The starting design was a 113-residue nanobody directed against Killer protein. Residues are numbered sequentially along each chain, not by an antibody scheme.

Target sequence: MAIVSFKHKGLKLFYTTGSTKAIRPDHVKKLRVILTALTSATTPDMLRAPAFKMHPLKGELTGYYSIWVNGNWRVTFRFIGTDVELVDYQDYH

Starting design: DVQLQASGGGSVQAGGSLRLSCVASQNILGIFAMGWYRQVPGSQRERVALIVNFGTFYAGSVEGRFTISRDNAKNSIYLQMNNLKPEDSAVYYCRAFRDRSYWGQGTQVTVSS

A model of the two together, with the target as the first chain:
Amino acid sequence: MAIVSFKHKGLKLFYTTGSTKAIRPDHVKKLRVILTALTSATTPDMLRAPAFKMHPLKGELTGYYSIWVNGNWRVTFRFIGTDVELVDYQDYH
Amino acid sequence: DVQLQASGGGSVQAGGSLRLSCVASQNILGIFAMGWYRQVPGSQRERVALIVNFGTFYAGSVEGRFTISRDNAKNSIYLQMNNLKPEDSAVYYCRAFRDRSYWGQGTQVTVSS
């Protein structure tokens, strides 16, 4: 499993360079754990850790999944084959 | 587009070592992840190693024997393969992730017992 694309430019920058410019400081540790899991997992089942609260989205985001970051913040993504794509990071209030 | 050229394959005896190289046609500073994959005939490509800003990741079957590294100045990644086994025989491909996924041409690794 690997991340093949991002929707969120700041998260992409964090992933590629470590820059936290567009990342909340209190999310940095959790985002590393989430991005590590999205990069290293060999099966989708490895993403079902309890701390992730992973669940499918509905409506216009049908086909996407959500992983809990903190508060109302989520990482969302879609599977493409054995990889993940369109990784986003946003506040869902 | 990113073009990738893999090299360093060859034949070795079991227990031997090889080093694979992959050179990108563009500056790899804009490439957020790169990796090595392998394929035997009749199977899907499997991830062997991946390198990103905050870490490296390995298949369980190669952990402790293979080391991925990245040289941004040379626009290259490497795979140091030690203690090679016959089951490591495959075509090895490098992969880069930028705006999308890009694949290099394969390089054959053959490990004889």

The binder's CDR2 lay against helical parts of the target: Val52, Asn53 and Phe54 covered target Tyr15, Thr16, Thr17 and Leu35, while Leu50 and Phe57 met target Thr39, with Phe57 also reaching Thr36 and Ser40. Phe32 of CDR1 rested on target Phe6, Lys12, Tyr15 and Thr16. Framework Arg47 hydrogen-bonded to the target backbone at Met1, Thr39 and Ser40. In CDR3, Arg95 formed a salt bridge with target Asp83, and Phe97 touched target Ala2 and Val4.

All structures and binding effects described here are model predictions, and experiments might show otherwise. Each trial was compared with the working design, the best obtained up to that point.

## Trial 1: Leu50Ala

Leu50Ala in CDR2 ranked lower than the starting design. Leucine had packed against target Thr39, whereas the alanine variant could not be placed reliably on the target. A lone methyl group was probably too short to fill that space.

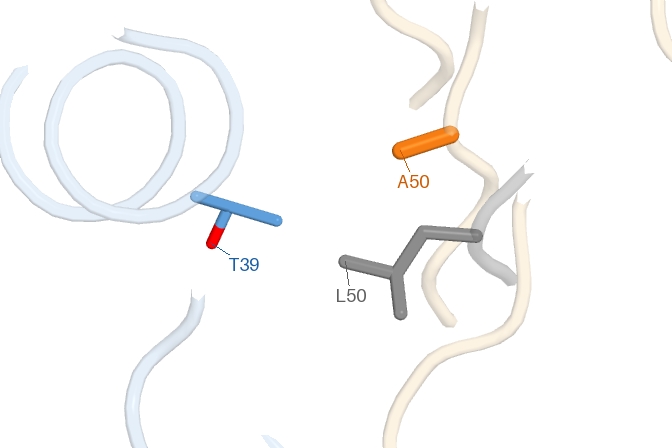
Leu50Ala beside target Thr39, with the old side chain in gray, the new one in orange and target residues in blue. Dashes in these pictures mark polar contacts in a single prediction; a bond that most other predictions lack is treated as absent in the text.

## Trial 2: Arg100Val

Arg100Val in CDR3 left predicted binding essentially unchanged and was not kept. Neither side chain made a lasting contact with the target. The binder's Arg47 lost its hydrogen bond to the backbone of target Ser40, at no evident cost.

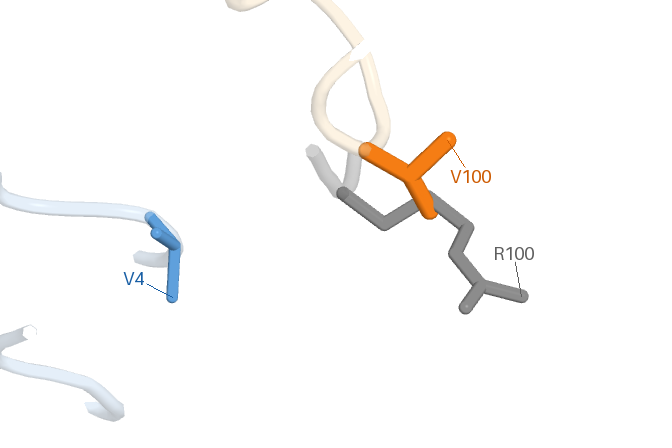
Arg100Val with target Val4.

## Trial 3: Arg95Lys

Arg95Lys was predicted to impair binding. Arginine had paired with Asp83 on a target strand, and with lysine the binding mode became uncertain. Positive charge alone thus seemed insufficient; arginine's longer reach and flat guanidinium group may suit the carboxylate better.

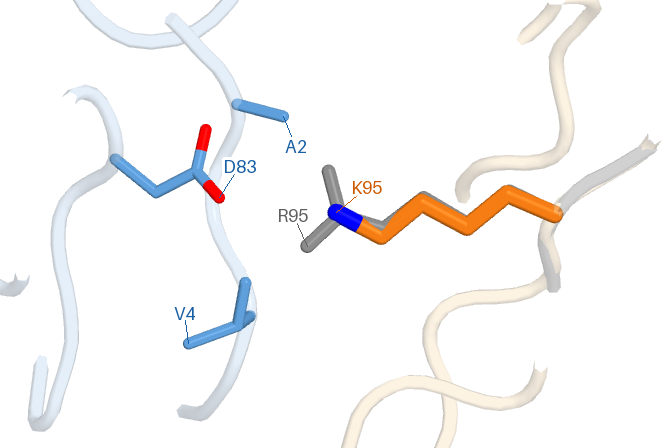
Arg95Lys, laid onto the earlier design's pose, with target Ala2, Val4 and Asp83.

## Trial 4: Leu50Pro

With Leu50Pro, predicted binding was weaker. As with alanine, no dependable pose replaced the one in which leucine met target Thr39. Proline offers little reach and lacks a backbone amide hydrogen, so it may have both underfilled the site and disturbed the binder's local structure.

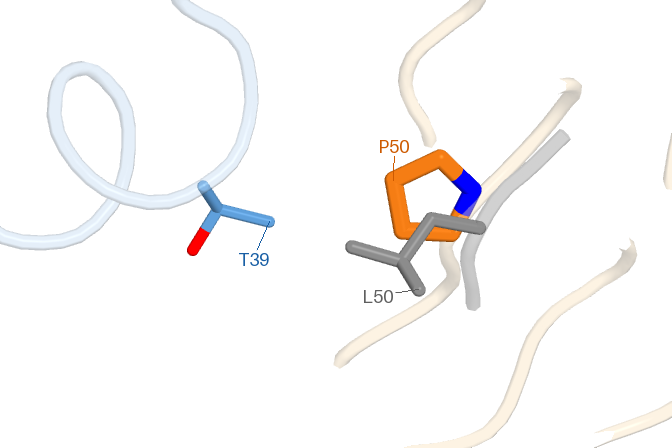
Leu50Pro beside target Thr39.

## Trial 5: Leu29Gly + Phe97Ile

Leu29Gly + Phe97Ile ranked higher and became the working design. Position 29 in CDR1 stayed clear of the target before and after. Isoleucine at 97 kept the contact with target Val4 but gave up Ala2, and the binder's Phe32 exchanged target Phe6 for Val4. A compact, branched side chain may fit well against valine, but the gain could not be assigned to either mutation alone.

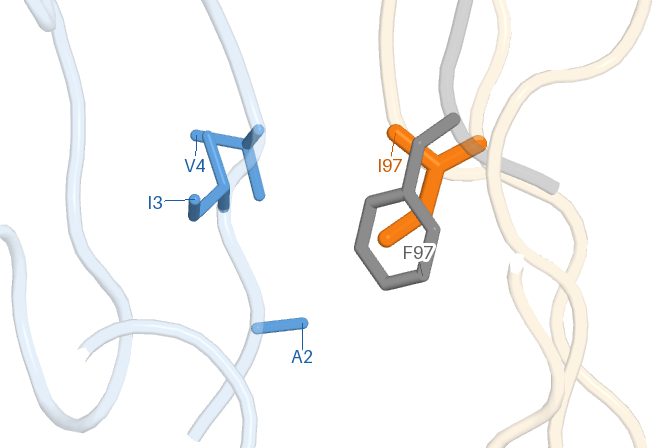
Phe97Ile with target Ala2, Ile3 and Val4.

## Trial 6: Ile97Met

Ile97Met weakened predicted binding. Isoleucine had sat against target Val4, while methionine only grazed target Ala2 and Ile3. Both are hydrophobic, which suggested that shape mattered: the flexible, unbranched chain apparently settled less well on the target's N-terminal segment.

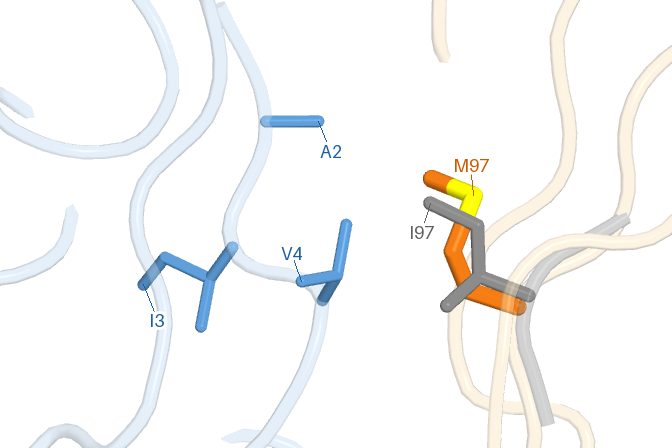
Ile97Met with target Ala2, Ile3 and Val4.

## Trial 7: Asn53Tyr

Asn53Tyr in CDR2 was predicted to improve binding and was carried forward. In the working design, asparagine had packed only against target Thr16. Tyrosine spread across Thr16, Thr17 and Gly18 and hydrogen-bonded to the Thr17 backbone. Its broad ring probably covered more of the surface where the target helix gives way to a loop. Elsewhere, the binder's Phe32 regained target Phe6, and Phe54 lost target Leu35.

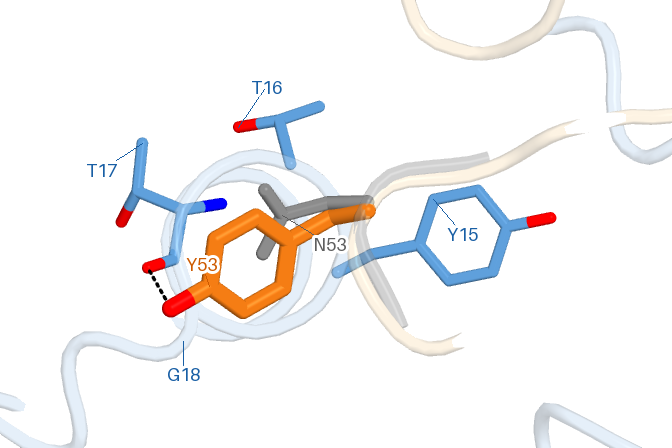
Asn53Tyr with target Tyr15, Thr16, Thr17 and Gly18.

## Trial 8: Tyr53Trp + Ile97Arg

Tyr53Trp + Ile97Arg ranked far lower. The variant had no trustworthy pose to compare with the earlier contacts of Tyr53 with target Thr16 to Gly18 and of Ile97 with target Val4. Tryptophan may have been too bulky, or arginine's charge unsuited to a nonpolar neighbor; the trial did not separate these possibilities.

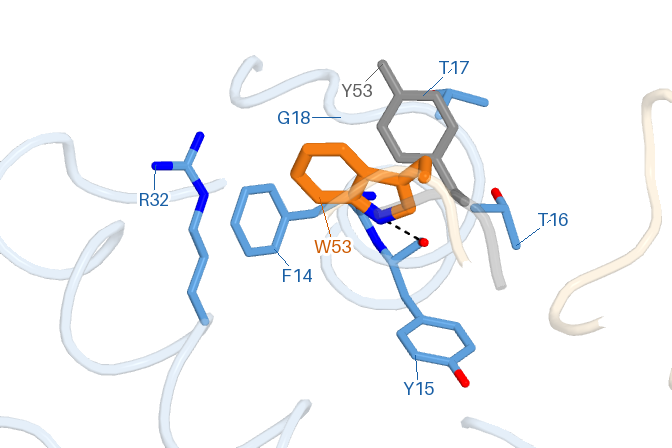
Tyr53Trp with target Phe14 to Gly18 and Arg32.

## Trial 9: Ile97Trp

Predicted binding was much weaker with Ile97Trp. Isoleucine's contact with target Val4 gave way to an unresolved binding mode. Phenylalanine had been accommodated here in the starting design, so the likely difficulty was the size of the indole rather than aromatic character itself.

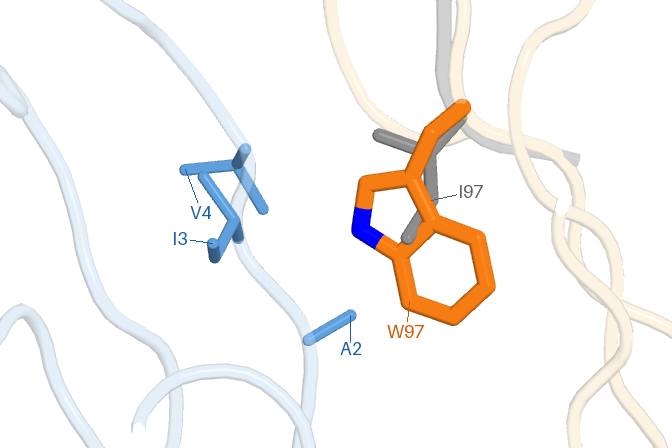
Ile97Trp, laid onto the earlier design's pose, with target Ala2, Ile3 and Val4.

## Trial 10: Arg95Glu

Arg95Glu ranked lower. The charge reversal removed this position's salt bridge to target Asp83, and glutamate found no stable partner. The binder's Arg47 took up Asp83 instead, losing its hydrogen bond to the target Thr39 backbone, while Phe54 gained target Leu35 and Phe57 gained target Met1. These shifts evidently did not compensate. Together with the lysine result, this pointed to a specific preference for arginine at 95.

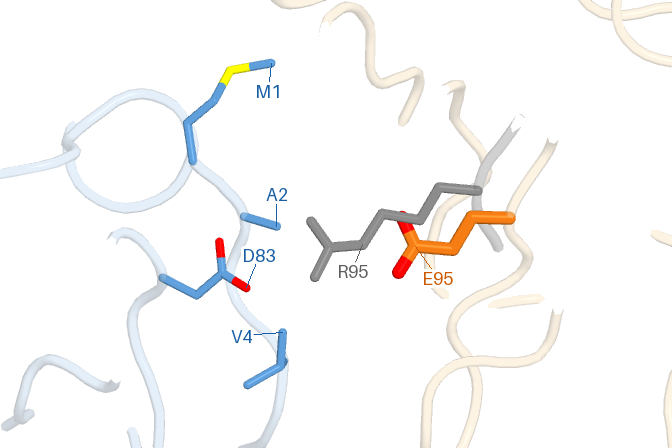
Arg95Glu with target Met1, Ala2, Val4 and Asp83.

## Trial 11: Phe57Leu

Phe57Leu in CDR2 strengthened predicted binding and entered the working design. Phenylalanine had contacted target Thr36 and Thr39, and leucine retained only Thr39. However, the binder's framework became more involved: Tyr37 packed against target Met1, and Arg47 both touched and hydrogen-bonded to target Ser40. The smaller side chain may have let this face sit closer to the target, outweighing the loss of a contact between binder Phe32 and target Val4.

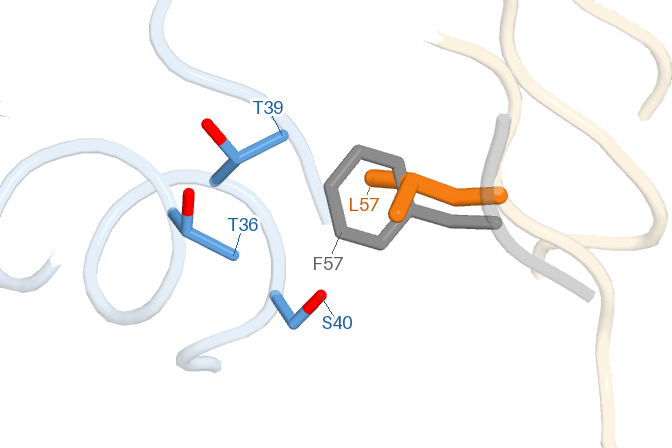
Phe57Leu with target Thr36, Thr39 and Ser40.

## Trial 12: Tyr53Gly

Tyr53Gly was predicted to impair binding. Tyrosine's coverage of target Thr16, Thr17 and Gly18 and its hydrogen bond to Thr17 were replaced by a backbone-to-backbone hydrogen bond with target Tyr15. Binder Phe32 regained target Val4, and Phe54 traded target Thr36 for Leu35. As with asparagine, a small residue seemed to leave useful surface uncovered.

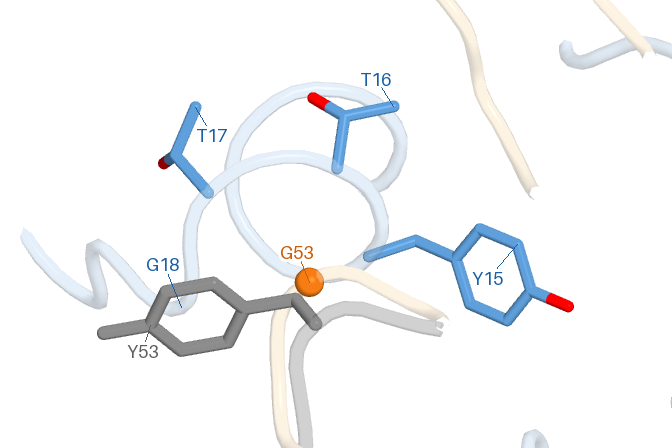
Tyr53Gly with target Tyr15, Thr16, Thr17 and Gly18.

## Trial 13: Phe54Asn

Phe54Asn in CDR2 ranked far lower. The phenyl ring had lain against target Tyr15 and Thr36, whereas asparagine merely brushed target Arg32. Although binder Phe32 picked up target Val4, a short polar side chain was apparently a poor substitute for an aromatic ring among these helical residues.

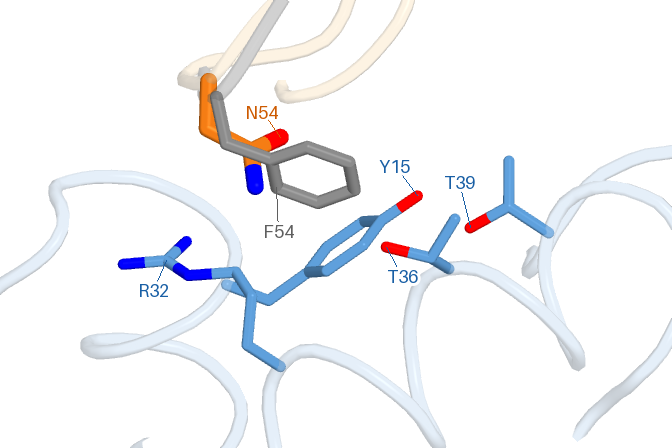
Phe54Asn with target Tyr15, Arg32, Thr36 and Thr39.

## Trial 14: Ile31Phe

Ile31Phe in CDR1 gave stronger predicted binding and was retained. Neither residue made a persistent target contact, although the neighboring binder Phe32 gained target Val4. An indirect effect on the loop was possible, but the same contact had appeared in lower-ranking variants, so the contacts did not explain the gain.

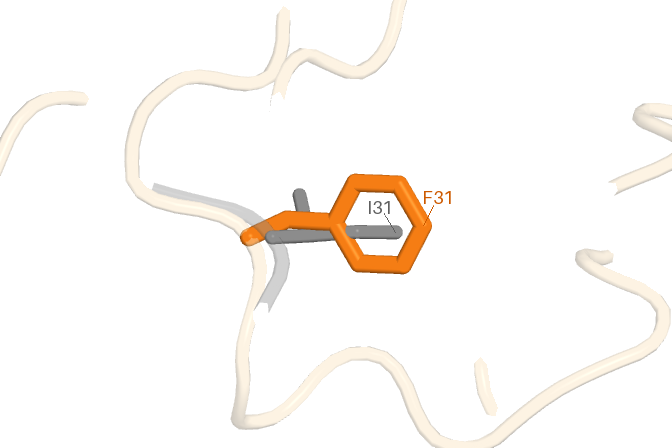
Ile31Phe, with no target residue close enough to be drawn.

## Trial 15: Leu50Ile + Val52Thr + Thr56Ala

Leu50Ile + Val52Thr + Thr56Ala, all in CDR2, ranked higher, and all were kept. By this stage Leu50 only skimmed target Met1, Ala2 and Thr39, whereas isoleucine packed against Ala2 and Thr39. Threonine at 52, similar in shape to valine, preserved the contact with target Tyr15, and position 56 remained off the interface. Binder Leu57 gained target Thr36, while Arg47 stopped packing against target Ser40 and Tyr53 lost its hydrogen bond to target Thr17. A closer fit at 50 was a plausible contributor, though no mutation was tested separately.

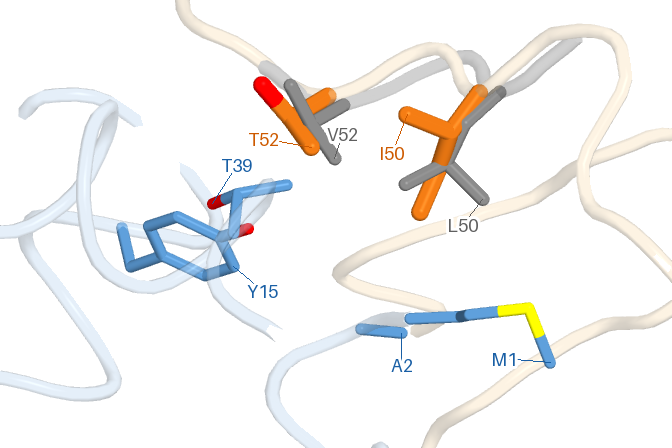
Leu50Ile and Val52Thr with target Met1, Ala2, Tyr15 and Thr39.

## Trial 16: Tyr53Arg + Phe54Met

Tyr53Arg + Phe54Met was predicted to impair binding severely. Arginine kept target Thr16 and Thr17 and hydrogen-bonded to the Thr17 backbone, but missed Gly18. Phe54 had by now come to lie against target Phe14, Tyr15, Arg32 and Leu35, with a backbone hydrogen bond to Arg32; methionine lost both Phe14 and that bond. Flexible chains may have filled these sites less well than rigid rings, although each mutation's share remained unknown.

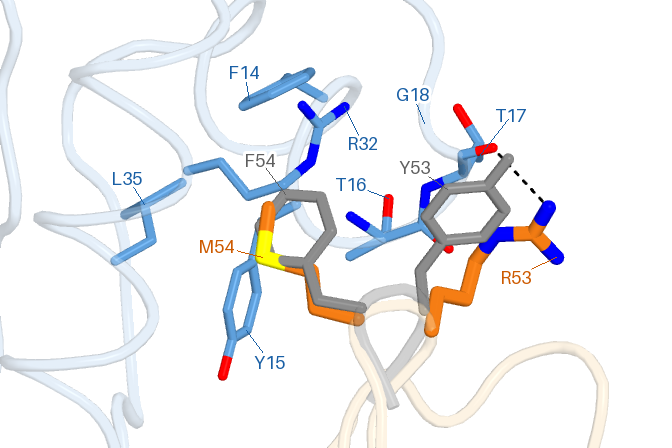
Tyr53Arg and Phe54Met with target Phe14 to Gly18, Arg32 and Leu35.

## Trial 17: Phe54Ser + Leu57Val

Phe54Ser + Leu57Val made predicted binding much weaker, and no reliable pose emerged. Serine could hardly span the target's Phe14, Tyr15, Arg32 and Leu35 as phenylalanine had, and valine had less reach than leucine toward target Thr36 and Thr39. The outcome agreed with the asparagine result at 54, but a contribution from valine could not be excluded.

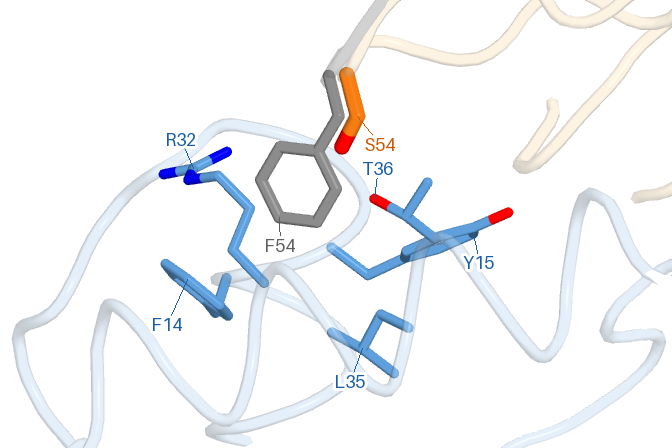
Phe54Ser with target Phe14, Tyr15, Arg32, Leu35 and Thr36.

## The final design

The best design was that of trial 15, which carried Leu29Gly + Ile31Phe + Leu50Ile + Val52Thr + Asn53Tyr + Thr56Ala + Phe57Leu + Phe97Ile. It ranked far higher than the starting design, and its interface was predicted with confidence.

Final design: DVQLQASGGGSVQAGGSLRLSCVASQNIGGFFAMGWYRQVPGSQRERVAIITYFGALYAGSVEGRFTISRDNAKNSIYLQMNNLKPEDSAVYYCRAIRDRSYWGQGTQVTVSS

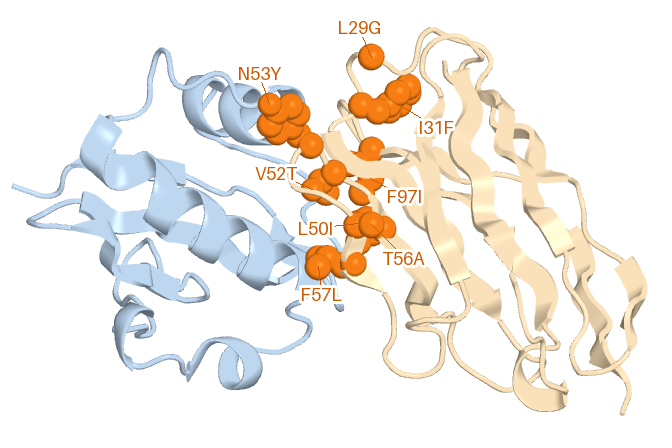
The final complex, with the target in pale blue, the binder in pale orange and side chains that differ from the start as orange spheres.

## What the target wants from a binder

On the target's helical surface, the predictions favored aromatic side chains: binder Phe54 against target Phe14, Tyr15, Arg32 and Leu35, and binder Tyr53 across target Thr16 to Gly18. Binder Phe32, never mutated, linked target Lys12, Tyr15 and Thr16 with Ile3, Val4 and Phe6, while binder Thr52 also touched Tyr15.

Medium-sized aliphatic residues were preferred around the target's N-terminus and Thr39: binder Ile50 on Ala2 and Thr39, Leu57 on Thr36 and Thr39, and Ile97 on Val4. The polar anchors were binder Arg95, paired with target Asp83, and the unvaried framework residues Tyr37 and Arg47, which both hydrogen-bonded to the target Met1 backbone, with Arg47 also bonding to Thr39 and Ser40. Phenylalanine was favored at binder position 31 without a direct contact.

The predictions argued against alanine or proline at binder position 50, glycine at 53, asparagine at 54, lysine or glutamate at 95, and methionine or tryptophan at 97. Tryptophan or arginine at 53, methionine or serine at 54, valine at 57 and arginine at 97 appeared only in pairs that ranked far lower, so the case against each was less certain.